User: A methionine on one of the target's strands lies against two helices of a 69-residue minibinder. The target is YcgL domain-containing protein CVV10_02780, from Gammaproteobacteria. What can edits teach us about this site?

Target: MDDKRLLCTVYRSPKREGMYLYVRKDADLGELPEGLRKVFGAPALAMNLLLHAGRPLARVPVETVMTAIREQGFYLQMPPAESEPPLPLARNPDDA

Starting binder: SELERAIIQDLESNAKYFGVPEEEARRFIRAFRRRVRRLRRYLTPDRLQHLSFKMYERFLKKNGYKPKQ

Co-folded model of the target and the binder:
Amino acid sequence: MDDKRLLCTVYRSPKREGMYLYVRKDADLGELPEGLRKVFGAPALAMNLLLHAGRPLARVPVETVMTAIREQGFYLQMPPAESEPPLPLARNPDDA
Amino acid sequence: SELERAIIQDLESNAKYFGVPEEEARRFIRAFRRRVRRLRRYLTPDRLQHLSFKMYERFLKKNGYKPKQ
Repeated sequence: MDDKRLLCTVYRSPKREGMYLYVRKDADLGELPEGLRKVFGAPALAMNLLLHAGRPLARVPVETVMTAIREQGFYLQMPPAESEPPLPLARNPDDA
Repeated sequence: SELERAIIQDLESNAKYFGVPEEEARRFIRAFRRRVRRLRRYLTPDRLQHLSFKMYERFLKKNGYKPKQ
């Protein structure tokens, strides 16, 4: 039962656009590796996701994220390899 | 799409978690769907997910709904 679902919190890195950190909800971020915490910066966002088999994610199968959280305590999603300009419909550049 | 639907469910669940009134949450979701429709040609799955995070974070900040820091 518990192996099929994992309540997760996603944080955004203020230092690296497009970098997100997935952890178990209520995880103590102070317990993460010091090097990771320094690279990631002060966590922003805090969006809860319920992970389970068949749940679509943008880049990887959900199982990849769940396994990383269970085995390492986190999943770090790196920015896309390809650098692209901002979306063309920004009337104000308030999301840069 | 399947991903868009999952994202909307996440947005709805999180609005409830942060105590956002249902009507306000519905307006935000409609704004998100409208933005996705306008940008559809340019949205990869990564950009779609990223857009949802950015819009959600901005929405919470502007309306005083803060995650625990």

Model: All structures and binding outcomes here are computed predictions, with no assay behind them. That methionine is target M47. Binder helices 1 and 3 cover its strand and a neighboring loop, while the end of helix 2 meets the target's proline-rich tail. Each mutant is compared with the template, the best design so far.

User: What does P45V/D46N do? In helix 3, P45 rests on target A58, and D46 pairs with target R59.

Model: It is predicted to be strongly deleterious, with no reliable binding arrangement. Losing the charge pair, or a proline suited to starting a helix, could be responsible.

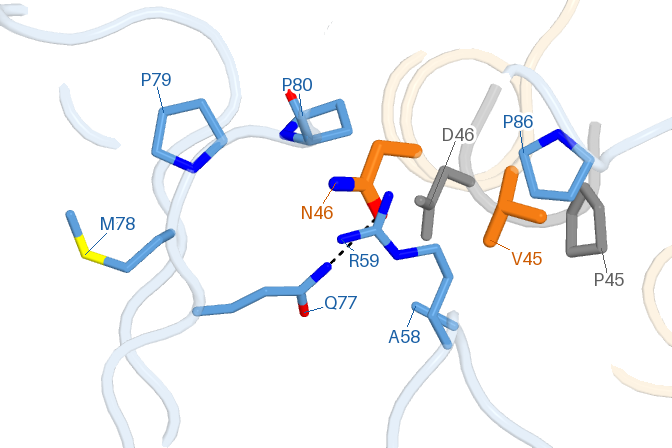
P45V/D46N near target A58 and R59, with old side chains gray, new ones orange and target residues blue. Each close-up shows one of several predicted models, with close polar atoms joined by dashes; the description keeps to bonds found in a majority of the models.

User: And A6Q/Y17Q/K54R? A6 touches target R55 and P56, Y17 hydrogen-bonds to target K25, and K54 pairs with target E17.

Model: Predicted binding is improved, and this becomes the template. Q6 keeps the same neighbors, Q17 hydrogen-bonds to target N48, and R54 retains the salt bridge while lying against target R12, despite their like charges. Any of these may contribute.

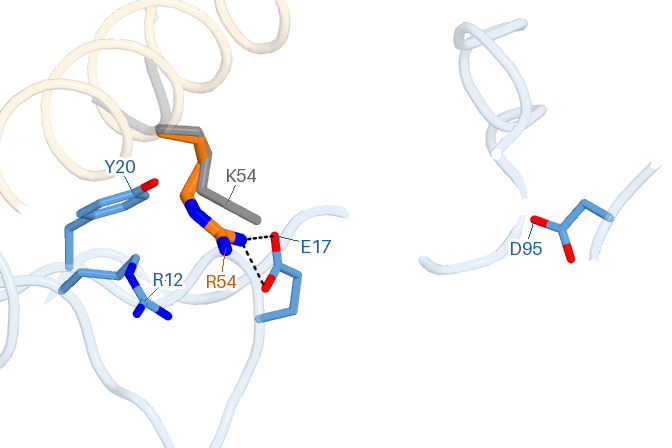
K54R beside target R12, E17 and Y20.

User: L11 contacts target M47, while Y42 and L43 meet the tail at P88 and L87. What about L11F/Y42V/L43Y?

Model: This mutant is predicted to bind more weakly. F11 still reaches target M47, but V42 has no lasting contact and Y43 only grazes target L87, suggesting a looser hold on the tail.

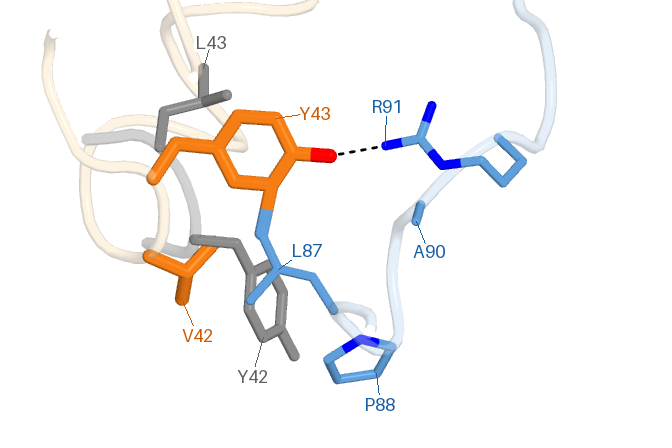
Y42V/L43Y near target L87 and P88.

User: What of Q6V/L11Y/N14K? Q6 lies on target R55 and P56. L11 and N14 touch target M47, and N14 hydrogen-bonds to the target's N48 backbone.

Model: Predicted binding is greatly reduced, and no dependable complex emerges. Lysine may be unable to replace asparagine's short link to the strand, though the other edits could matter as much.

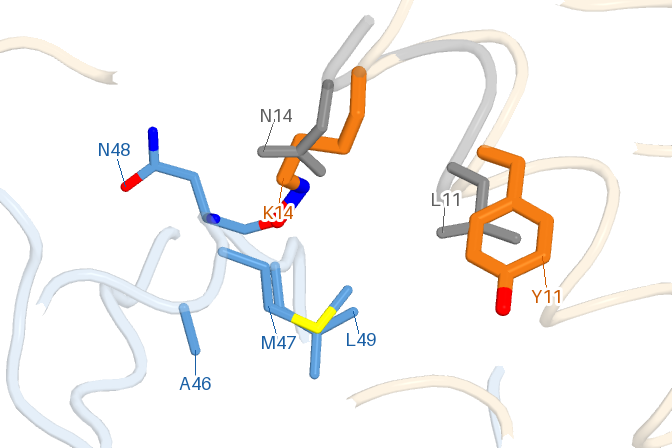
L11Y/N14K beside target M47, N48 and L49.

User: Q6A/R54K restores two starting residues. Q6 touches target R55 and P56, and R54 touches target R12 and E17. What happens?

Model: The reversal is predicted to be deleterious. A6 keeps its neighbors and K54 pairs with target E17, but the R12 contact disappears. Since Q17 remains, the earlier gain probably owes something to Q6, R54 or both.

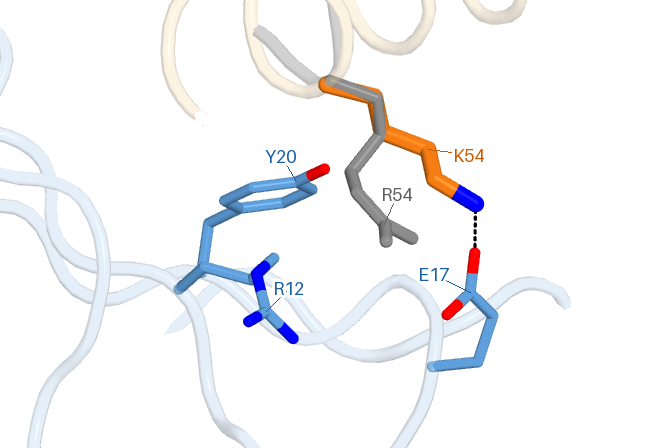
R54K near target R12 and E17.

User: How does Y42K/E57K fare? Y42 covers target P88, and E57 touches target L45 and forms a salt bridge with target R12.

Model: Predicted binding is reduced. K42 merely brushes target L87, and K57 puts a positive charge beside target R12. Repulsion and poorer tail packing are both plausible causes.

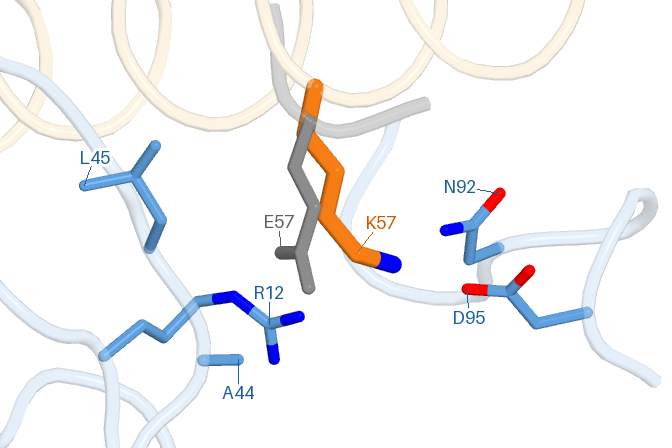
E57K beside target R12 and L45.

User: Consider F18Y/R47S. F18 grazes target A46, while R47 lies on target L87 and hydrogen-bonds to the target's P85 backbone.

Model: The pair is predicted to be neutral, so the template stays. S47 scarcely reaches the tail, but Y18 hydrogen-bonds to the target's A46 backbone, and binder T44 to target E84. These gains may offset the loss.

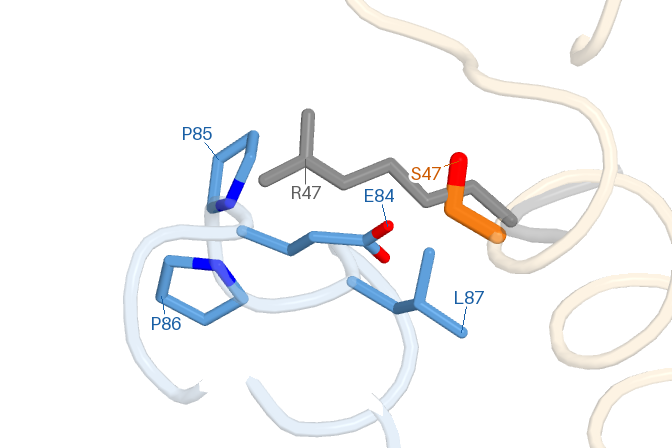
R47S near target E84, P85 and L87.

User: What about D46Q/R47Y/E57F? D46 and E57 pair with target R59 and R12, and R47 holds target P85 and L87.

Model: Much weaker binding is predicted. The binder shifts, and although F57 spreads across target R12, Y20 and L45 through M47, both salt bridges and the P85 hydrogen bond vanish. Added nonpolar contact apparently fails to compensate.

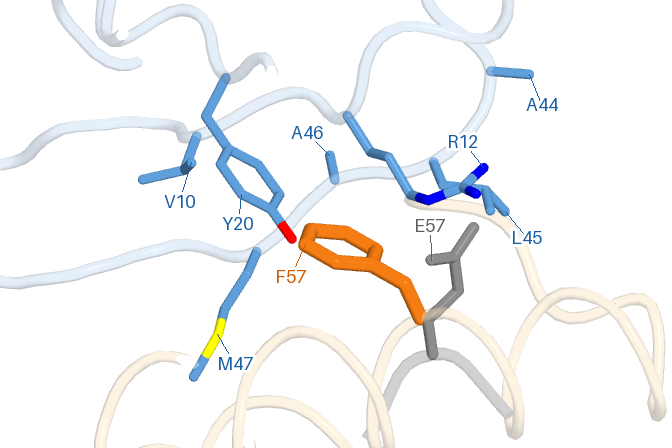
E57F among target R12, Y20, L45 and M47.

User: And D10Y/N14T/R47V? D10 touches target L49 and pairs with target R55. N14 and R47 bond to the target's backbone at N48 and P85.

Model: This is predicted to be highly deleterious, leaving no trustworthy placement. Removing polar anchors from the loop, strand and tail together may be too much.

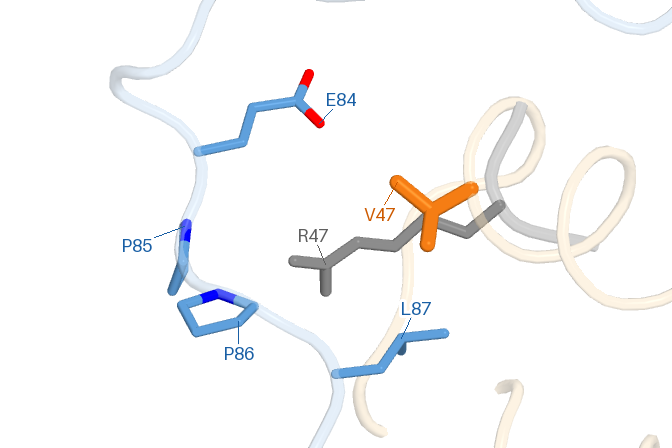
R47V laid onto the template's pose, near target P85 and L87.

User: In D10H/Y56H/E57L, D10 and E57 are the partners of target R55 and R12, and Y56 skims target L45 and M47. What is predicted?

Model: Binding is predicted to be far weaker, with no convincing docked structure. Neither histidine nor leucine supplies a negative charge, so leaving those arginines unpaired is a likely cost.

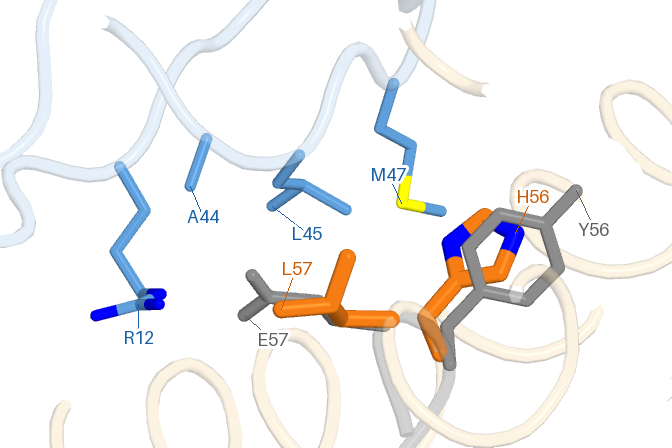
Y56H/E57L laid onto the template's pose, near target R12, L45 and M47.

User: What does Y42L/Q49I/E57D do? Y42 rests on target P88, Q49 on target A58, and E57 on target R12 and L45.

Model: Predicted binding is sharply reduced. I49 adds contact with target L57, but L42 leaves target P88, and the shorter D57 keeps the salt bridge without the packing. Preserving that charge seems insufficient in this combination.

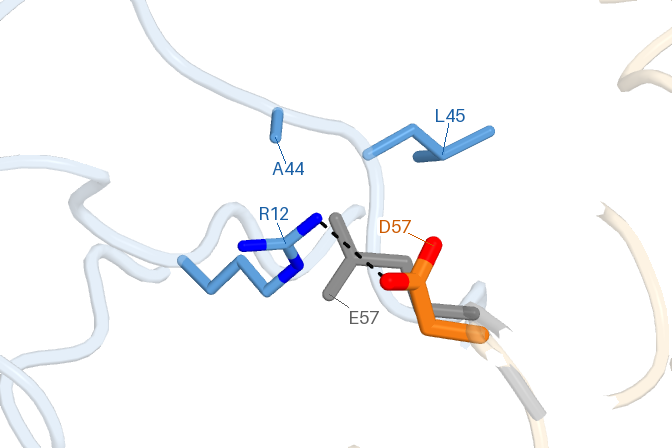
E57D beside target R12 and L45.

User: How about R35K/D46W/K61L? R35 brushes target L89, D46 pairs with target R59, and K61 has no stable partner.

Model: Predicted binding is essentially unchanged, and the template stands. K35 and L61 make no lasting contacts, while W46 lies against target G18, Y20, R59 and P80. Its broad ring may make up for the salt bridge.

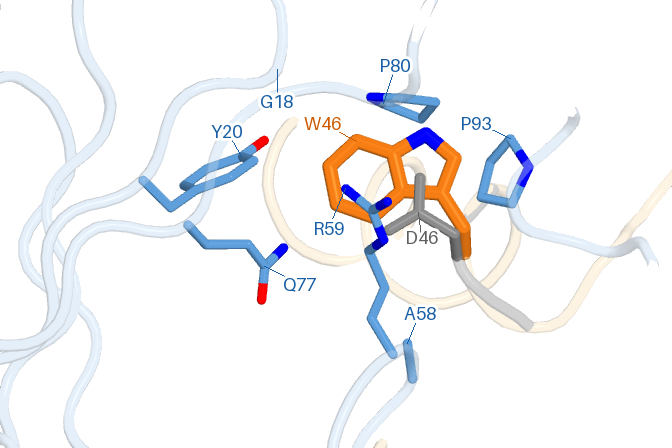
W46, from D46W, among target G18, Y20, R59 and P80.

User: And S13A/Y56F? S13 has no persistent target contact, and Y56 only skims target L45 and M47.

Model: This mutant is predicted to bind more tightly and becomes the template. F56 settles on target M47, and binder F18 and P67 now pack against target L45, which F53 and E57 leave. Dropping the hydroxyl may suit this nonpolar patch, while A13, still without a partner, may stabilize helix 1.

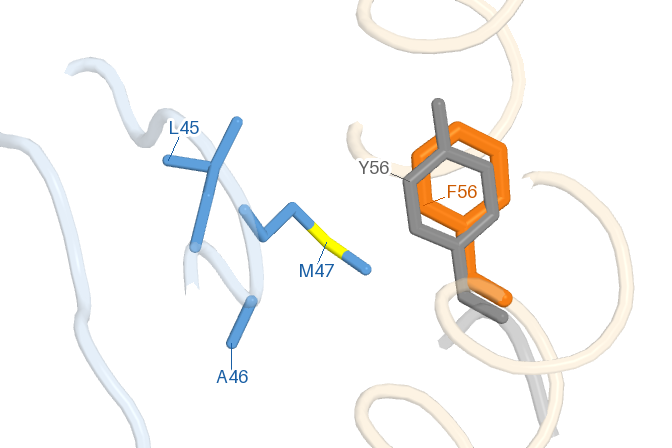
Y56F beside target L45, A46 and M47.

User: F53 sits among target V10, Y20, A46 and M47, whereas K16 has no steady partner. What about K16A/F53I?

Model: It is predicted to be deleterious. A16 adds no contact, and I53 reaches just target Y20 and L45. Binder L11 and F18 also lose their strand contacts, so the ring may organize the surrounding packing.

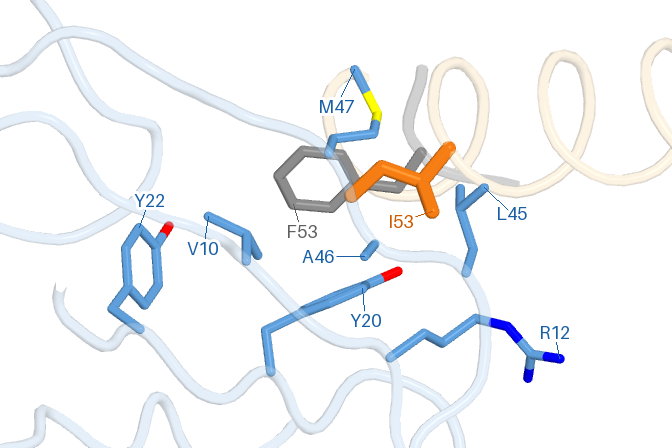
F53I near target V10, Y20, L45 and M47.

User: What of E2A/E22P/F53I? E2 touches target P56, E22 has no target partner, and F53 occupies that same patch.

Model: Predicted binding is reduced here too. A2 hardly reaches target P56, P22 makes no contact, and I53 retains only target Y20. New hydrogen bonds from binder Q49 to target Y22 and Q77 apparently cannot compensate.

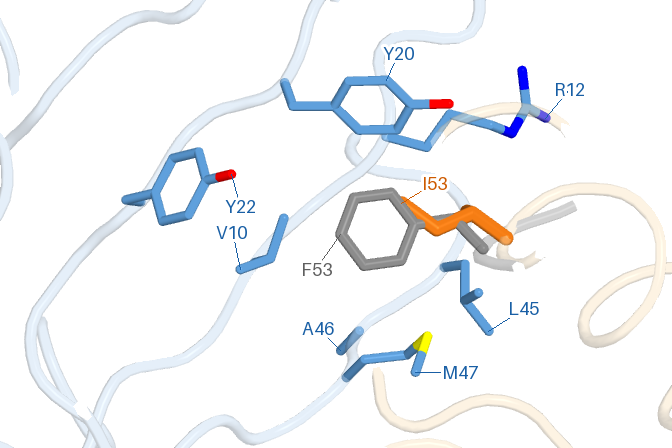
F53I beside target Y20, Y22 and M47.

User: And I7M/R37E/F53I? Neither I7 nor R37 steadily touches the target, while F53 contacts its V10, Y20, A46 and M47.

Model: Weaker binding is again predicted, with a shifted binder. M7 grazes target A58, E37 has no partner, and I53 keeps only target Y20. F53I is never isolated, but the recurring loss across different companions suggests that branched isoleucine fills this space poorly.

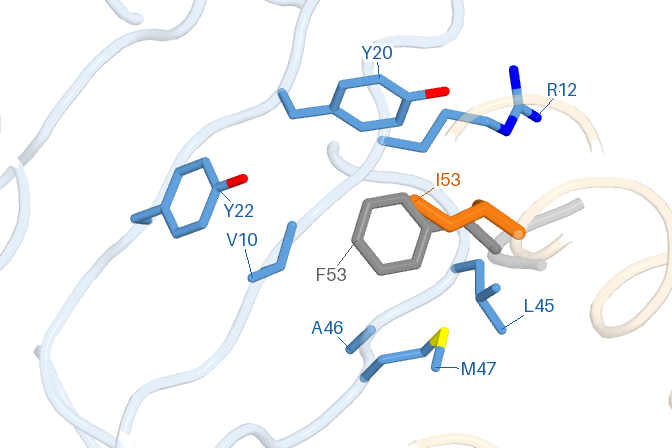
F53I near target V10, Y20 and A46.

User: What happens with Q6D/R47N/F56L? Q6 contacts target R55 and P56, R47 target P85 and L87, and F56 target M47.

Model: The set is predicted to be strongly deleterious. L56 still meets target M47, but N47 loses the backbone bond, and D6 and binder L3 both leave target P56. Since serine at 47 is tolerated in another mutant, loosening of helix 1 may matter more.

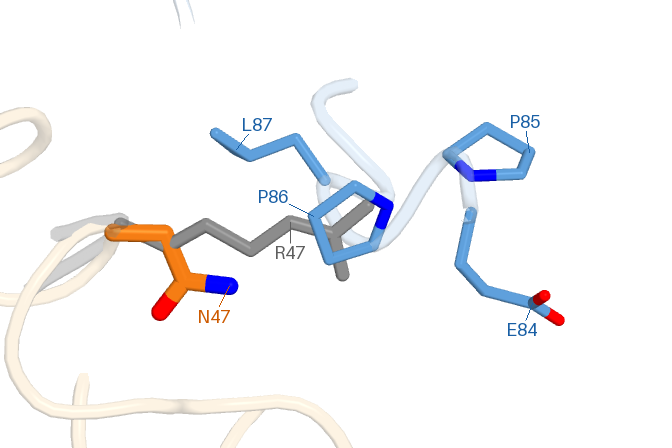
R47N near target P85 and L87.

User: How does R38K/Y42V/H50Y fare? R38 brushes target D95, Y42 covers target P88, and H50 hydrogen-bonds to target E17 and Y20.

Model: Predicted binding is greatly reduced. K38 loses contact, V42 only skims target L87, and Y50 bonds to target E17 but merely packs against Y20. Histidine may fit that polar pair better, although lost tail packing could also explain it.

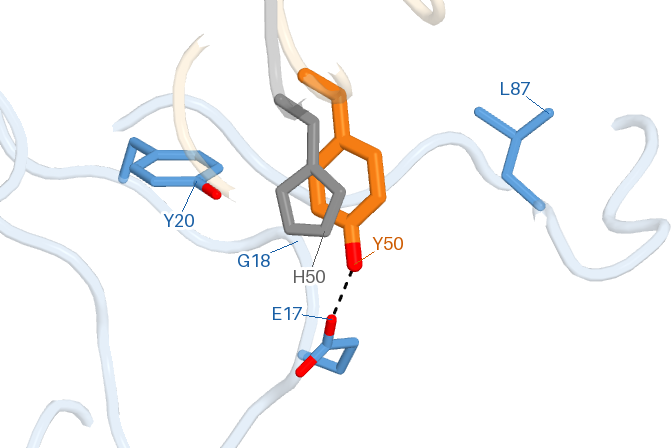
H50Y beside target E17 and Y20.

User: What about E23A/E24L, in helix 2, where neither glutamate steadily contacts the target?

Model: These edits are predicted to be neutral and are not kept. Neither new residue reaches the target, which probably explains the result, though binder D46 packs less against target R59.

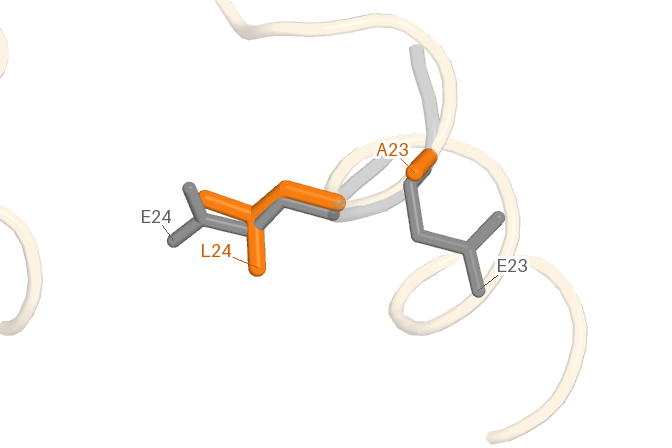
E23A/E24L, with no target residue close enough to draw.

User: Which design is best overall, and what does this target want?

Model: The template carrying A6Q/S13A/Y17Q/K54R/Y56F has a confidently modelled interface and is predicted to bind much more tightly than the start.

Final binder: SELERQIIQDLEANAKQFGVPEEEARRFIRAFRRRVRRLRRYLTPDRLQHLSFRMFERFLKKNGYKPKQ

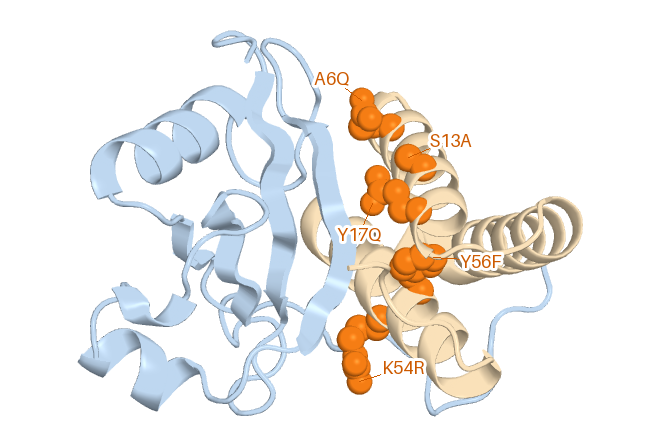
The final complex, with target pale blue, binder pale orange and side chains changed from the start as orange spheres.

The predictions favor a nonpolar center, with binder F53, F56 and L11 around target M47, and F18 against target L45. Around it, they favor acidic D10 and E57 facing target R55 and R12, N14 bonding to the target's N48 backbone, and H50 bridging target E17 and Y20. Binder Y42 and L43 cover the tail at target P88 and L87. Q6 and R54 are preferred together over alanine and lysine. Position 46 appears to accept either an acid or a broad aromatic ring against target R59.

The predictions argue against isoleucine at binder position 53, replacing Y42 or E57, and removing several polar anchors at once. Because every mutant combines edits, these preferences for individual positions remain inferences.